Student: The target is a DUF2513 domain-containing protein: MKLNYDCIRDILLTVESLDRIDSSVYLDDYKKYKLLEKYSNDEIQYHSIKLIQEEYVQGLKVSGSDITNAIFMEDLTWKGHELLNDIRSESVFKETKTKVINSIGTVSLSIFQQLAVDIAMKTLGLK

The starting nanobody, numbered sequentially, is: EVQLVESGGGLVQPGGSLTLSCAASGFTSSIVFTAWYRQAPGKKRELVAGIFKDGDLYYMDSVKGRFTISRDNAKNSVYLQMNSLRAEDTAVYYCAAHVSEGLYARRYWGQGTLVTVSS

Predicted complex (target, then binder):
């Protein structure tokens, strides 16, 4: 599945909204989260698992014997906070997506983040 | 709020058996996943076995066939039957409940019960 940068950003924002110790985003009914209701089950699961595997999100993935795949997203890692902050601005995020989609098509999340930083620095007059 | 009390830990010889119990109290109708975790000295806490609200089961690979998780809804209790115990099963065992609270799930922990497997 191709990376969906909107889905990634919306997952990170949803996890950031946690304000209690030992609270988690529980994805068996992910449509209860307003930012996530527009995505398919496959998109949410794919991107949530990737974010946990790549250590942007601290979480638990549990697969039951009857193909139950429960995902609990507990917190943003430091790496996750950095990514979210670099892509948080709606204007920076949209410009970064447009540049990627119209030129290369898709890039790694690390490269996407660096492009967002470069665009933000240009907006601030630092480049 | 959910409160969890574990019991059944102790000293056992290799090849022996123990049954761990976890009694839940409070607002237990919102529990979506109840699990046993364990933590050996100097190691990270690891998920051992779990039971979902719908009754589906999870076991870590090293305990499959030796451990059985079960639930008694009338007593709000979850049990871990541990058979064919090995030295590497020595750990503090924690019961945890994942509770749906509005938009979020919250994980509640028991105090832990020590299991020691030694010859």

Tutor: All the structures and binding effects here are computed predictions, not measurements.

Student: Is this binder improved by A105V in CDR3?

Tutor: It is predicted to be, so this becomes the baseline. Like alanine, Val105 pairs its backbone with the target's Ser24 and rests against target Tyr26 and Phe72. Its extra methyl groups probably fill that aromatic patch better.

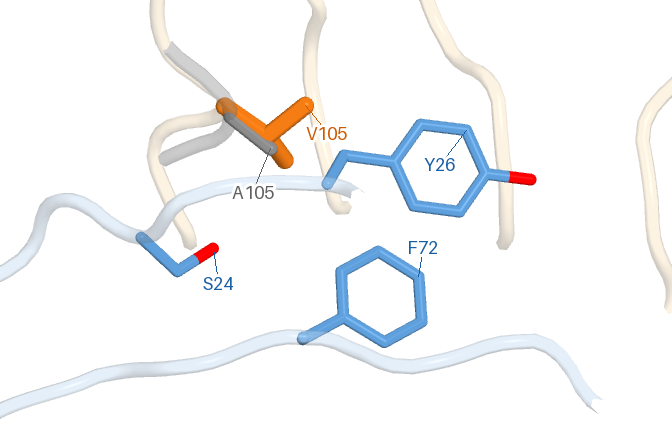
A105V, with the old side chain gray, the new one orange, and target Ser24, Tyr26 and Phe72 blue. Each close-up shows one of several predicted models, with close polar atoms joined by dashes; only those that persist from model to model count as bonds in the text.

Student: Does the R106K, R107G variant hold on to the target more tightly?

Tutor: Seemingly not; its predicted grip loosens greatly. The baseline's Arg106 and Arg107 form salt bridges with target Asp22 and Glu74, respectively. The variant cannot be placed reliably, though glycine could not keep the Glu74 bridge.

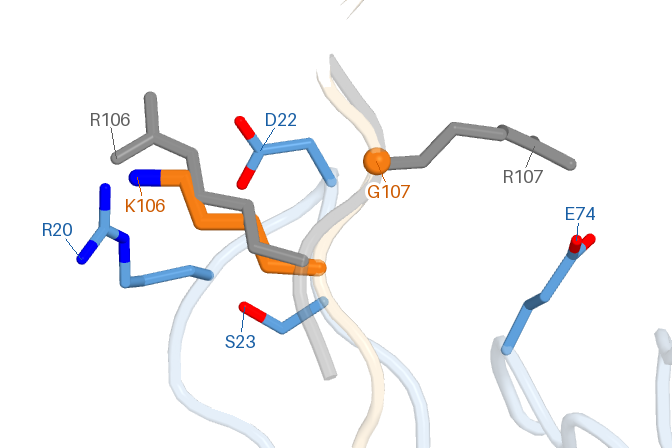
R106K and R107G, laid onto the earlier pose, near target Arg20, Asp22 and Glu74.

Student: Is the L103Y, V105L variant a weaker or stronger partner?

Tutor: Much weaker, the predictions say. Tyr103 keeps its backbone hydrogen bonds but stops packing against target Lys32, while Leu105 loses one bond to target Ser24. The binder's His98 also leaves target Phe72, so the added bulk may unseat the loop.

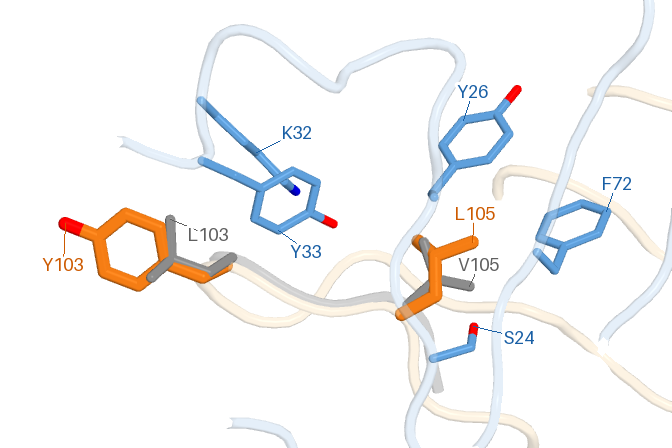
L103Y and V105L beside target Ser24, Tyr26, Lys32, Tyr33 and Phe72.

Student: Is the binder improved by Y104M?

Tutor: It appears not; predicted binding worsens. Tyr104 hydrogen-bonds to the target's Ser17 and nestles among its Leu18, Ser24, Val25 and Tyr33. Methionine reaches only Leu18 and Ser23, and the hydrogen bond is gone.

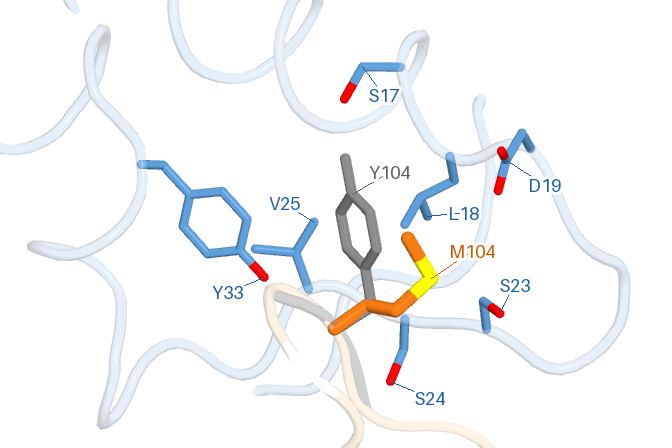
Y104M among target Ser17, Leu18, Ser23, Val25 and Tyr33.

Student: Does Y104L give a tighter hold?

Tutor: Seemingly not; the modelled grip loosens. Leucine makes the same reduced contacts as methionine. Hydrophobicity alone seems insufficient here, where tyrosine offers both a broad ring and a hydroxyl.

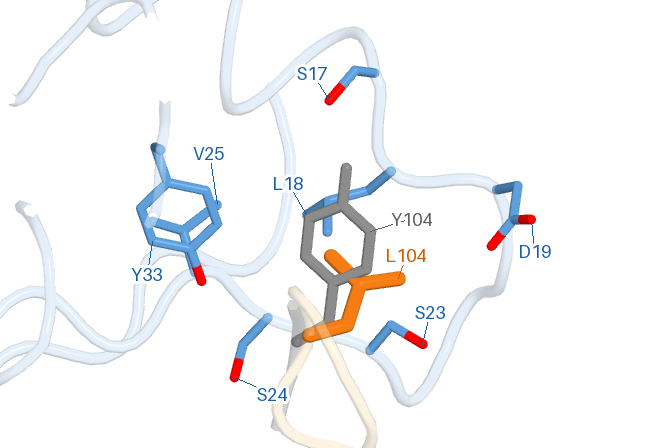
Y104L among target Ser17, Leu18, Ser23, Val25 and Tyr33.

Student: Do D56N, V105Y and R106Q make a weaker or stronger partner?

Tutor: Weaker, by prediction. In CDR2, Asn56 gives up aspartate's hydrogen bonds to target Ser65 and touches Ile67 instead. Tyr105 gains a bond to target Asp29 but leaves Phe72, and Gln106 lacks arginine's bridge to target Asp22. Any of these could contribute.

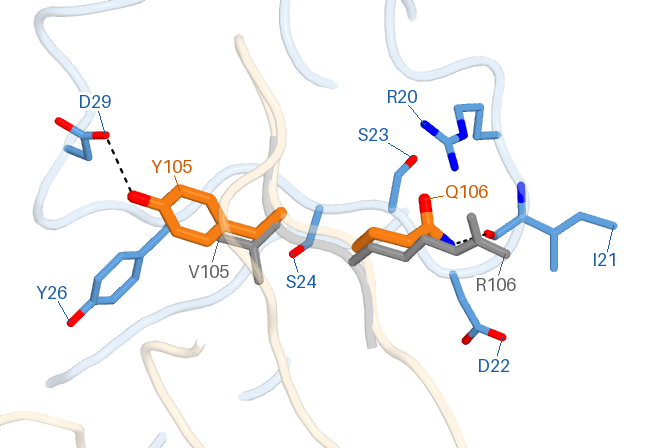
V105Y and R106Q near target Asp22, Ser24, Tyr26 and Asp29.

Student: Is the binder improved by D56E with R106E?

Tutor: It appears not; predicted binding hardly changes, and the baseline stays. Glu56 still bonds to target Ser65. Glu106 trades a salt bridge with target Asp22 for one with Arg20, while the binder's Arg107 picks up Asp22. This mixed patch may accommodate either charge.

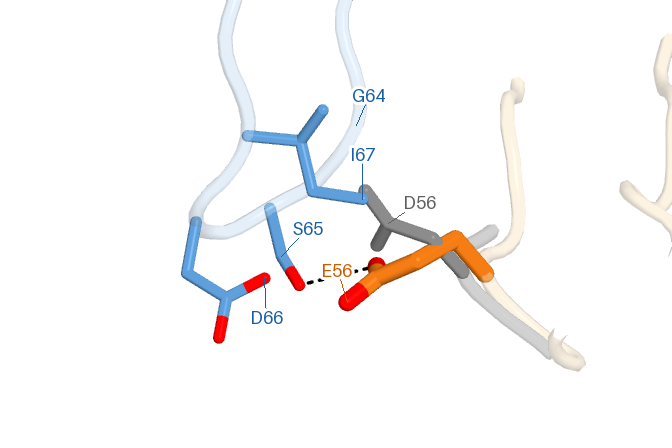
D56E beside target Gly64, Ser65, Asp66 and Ile67.

Student: Does the V32R, R106T variant hold on more tightly?

Tutor: Seemingly not; its computed grip slackens. In CDR1, Arg32 bridges to target Asp29 but also approaches the target's positively charged Lys32. Thr106 only grazes the patch where arginine made a salt bridge. Either replacement could be responsible.

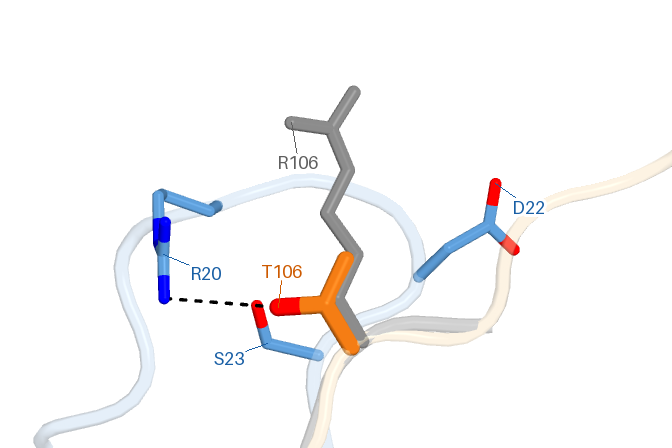
R106T near target Arg20, Asp22 and Ser23.

Student: Is the V32I, S100Y variant a weaker or stronger partner?

Tutor: Stronger, it appears from the predictions, and both replacements enter the baseline. Ser100 scarcely reaches the target, whereas Tyr100 lies against its Tyr26, Asp29 and Lys32 and hydrogen-bonds to Asp29. The binder's Ile32 touches target Phe72 as well as Tyr26. Burying more surface plausibly helps.

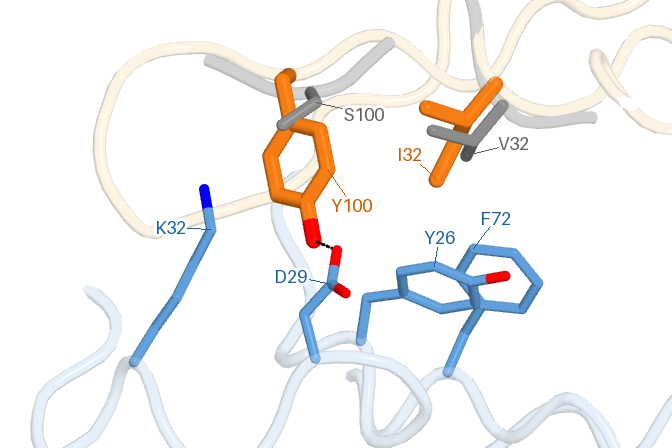
V32I and S100Y with target Tyr26, Asp29, Lys32 and Phe72.

Student: Is this binder improved by I32W and F52V?

Tutor: It appears not; predicted binding worsens sharply, with no dependable bound structure. Tryptophan may crowd target Tyr26 and Phe72, while valine may be too short to replace the Phe52 ring against target Val62 and Ala70.

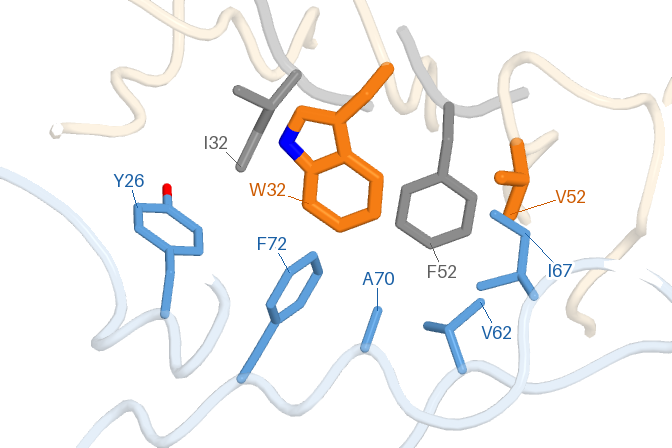
I32W and F52V with target Tyr26, Val62, Ala70 and Phe72.

Student: Do H98I, Y100P and V105S tighten the hold?

Tutor: Seemingly not; the expected grip is far looser. All three baseline residues touch the target's Tyr26 or Phe72. Serine sacrifices nonpolar surface and proline may bend the loop, but the variant's placement is too uncertain to tell.

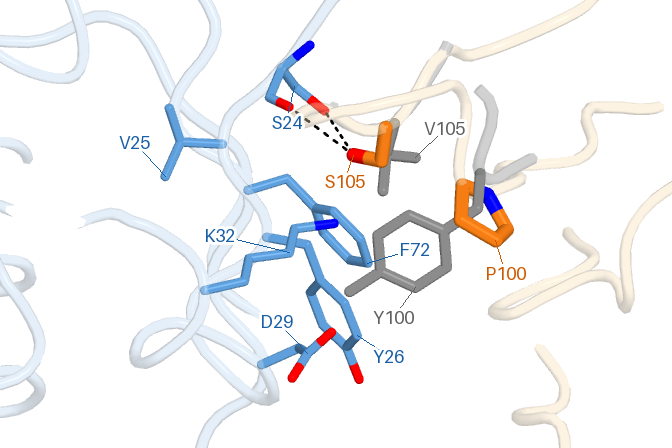
Y100P and V105S with target Ser24, Tyr26, Asp29 and Phe72.

Student: Is the D54N, V105A, R106L variant a weaker or stronger partner?

Tutor: Far weaker in the predictions, again without a trustworthy arrangement. The binder's Asp54 has no steady contact to lose. Ala105 undoes the first trial's gain, and Leu106 would put a greasy side chain beside the target's charged Arg20 and Asp22.

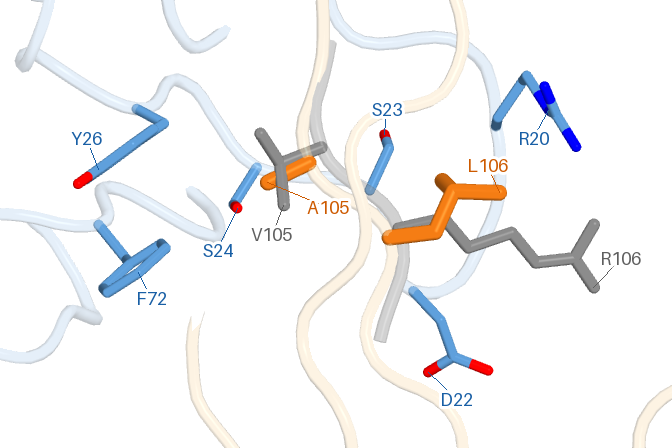
V105A and R106L with target Arg20, Asp22, Tyr26 and Phe72.

Student: Is the binder improved by Y100K, L103I and Y104G?

Tutor: It appears not; computed binding worsens. Lys100 swaps tyrosine's packing for a salt bridge to target Asp29, and Ile103 adds packing against target Lys32 and Tyr33. Gly104 loses the ring and hydroxyl, a likely cost given the earlier replacements there.

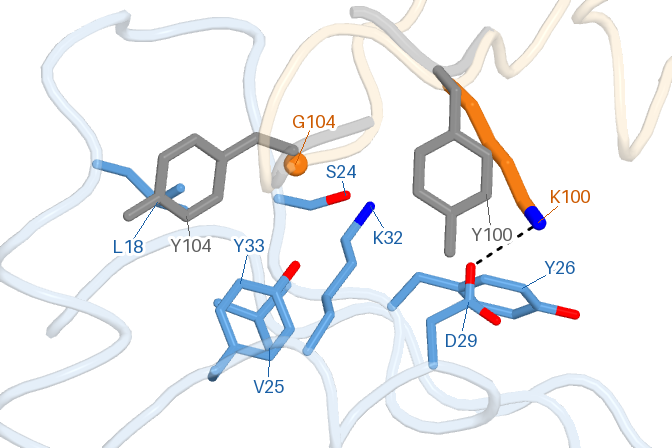
Y100K and Y104G with target Leu18, Val25, Asp29 and Tyr33.

Student: Does the D56E, G102P, R107E variant hold on more tightly?

Tutor: Seemingly not; its predicted grip loosens drastically, and no convincing complex emerges. Glu107 would face target Glu74, turning attraction into repulsion, and Pro102 might strain CDR3. Asp56 makes no consistent contact in this baseline.

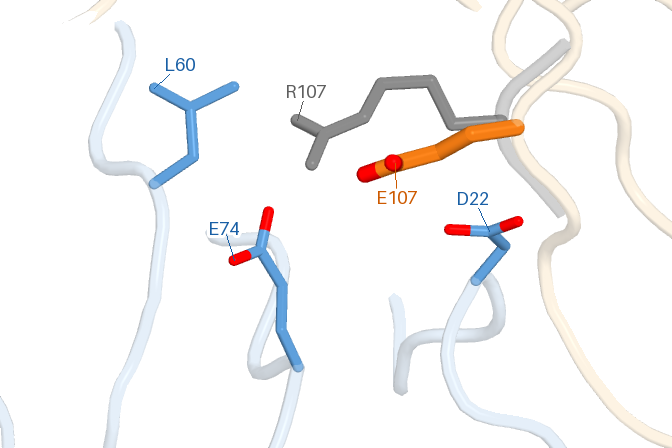
R107E, laid onto the earlier pose, near target Asp22, Leu60 and Glu74.

Student: Does I32V make a weaker or stronger partner?

Tutor: Apparently neither, as modelled, so Ile32 stays. Valine also reaches target Tyr26 and Phe72 here. That suggests Tyr100 supplies most of the gain from pairing V32I with S100Y.

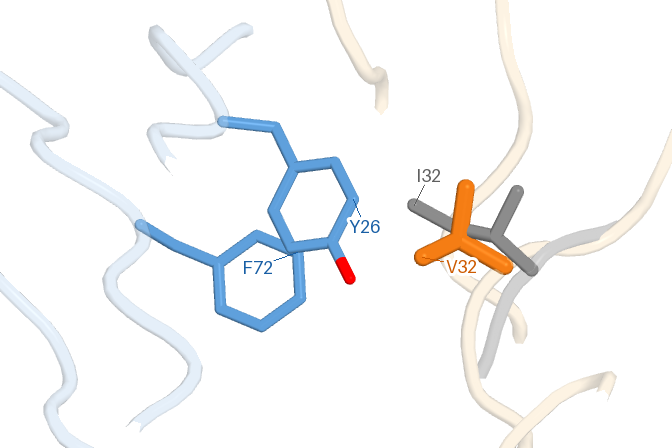
I32V beside target Tyr26 and Phe72.

Student: Is the binder improved by Y100G, L103I and R107Y?

Tutor: The predictions suggest so, and all three join the baseline. Gly100 gives up tyrosine's contacts, while Ile103 settles against target Lys32 and Tyr33. Tyr107 loses the salt bridge but keeps the backbone pairing with target Asp22. It also lies across Asp22, Ser24 and Glu74, hydrogen-bonding to the latter two.

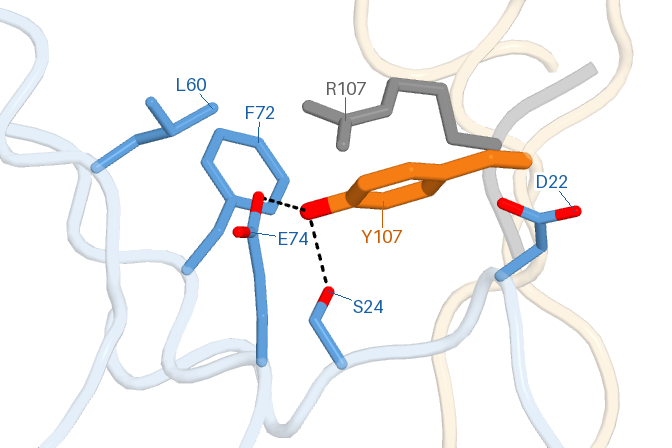
R107Y with target Asp22, Ser24 and Glu74.

Student: Does the Y107R variant hold on more tightly?

Tutor: Seemingly not; its predicted grip is much looser. Arginine regains the bridge to target Glu74 but loses tyrosine's packing and its bond to Ser24, and the binder's Arg106 loses its bonds to target Asp19 and Ser23. This trial isolates Tyr107, whose close fit seems worth more than a positive charge.

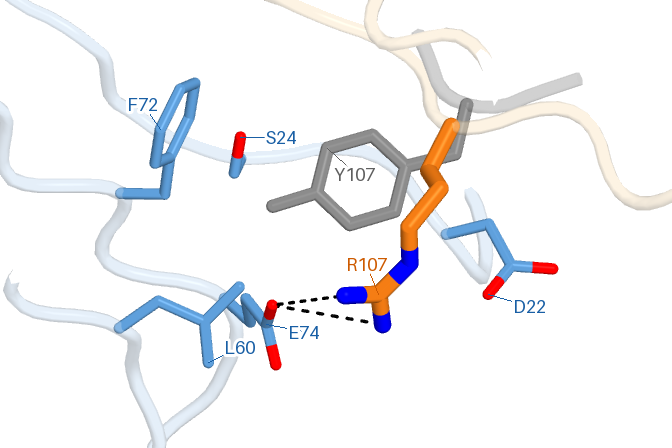
Y107R with target Asp22, Ser24 and Glu74.

Student: Which design ranks best overall?

Tutor: The one carrying V32I, S100G, L103I, A105V and R107Y, predicted to bind far better than the start, with a confidently modelled interface: EVQLVESGGGLVQPGGSLTLSCAASGFTSSIIFTAWYRQAPGKKRELVAGIFKDGDLYYMDSVKGRFTISRDNAKNSVYLQMNSLRAEDTAVYYCAAHVGEGIYVRYYWGQGTLVTVSS

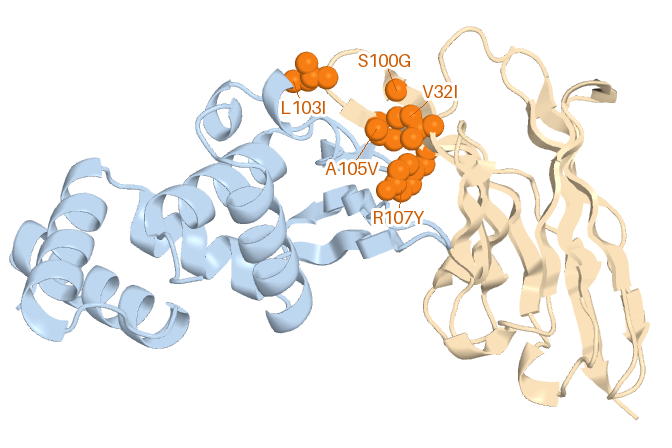
The whole final complex, with the target pale blue, the binder pale orange and side chains that differ from the start as orange spheres.

Student: What does this target want from a binder?

Tutor: The predictions favor a CDR3 that pairs its backbone with target Asp22 and Ser24 and carries closely fitting side chains. The clearest preferences are Tyr104, reaching target Ser17 and Leu18; a compact Val105, against target Tyr26 and Phe72; and Tyr107, bonding to target Ser24 and Glu74.

Around them, binder position 32 accepts valine or isoleucine, and position 100 can do without tyrosine when Ile103 and Tyr107 are present. Position 106 may prefer a charged residue, though it never changes alone. The binder's Phe33, Phe52 and Tyr58 cover target Val62, His98 meets target Phe72, and Asp56 bonds to target Ser65, but their individual worth is untested.

The predictions argue against aliphatic replacements for Tyr104 and against returning to Ala105 or Arg107. Less certainly, since these come in combinations, they disfavor bulky residues at 32 or 105, serine at 105, a small residue at 52, proline in CDR3, and glycine or glutamate at 107.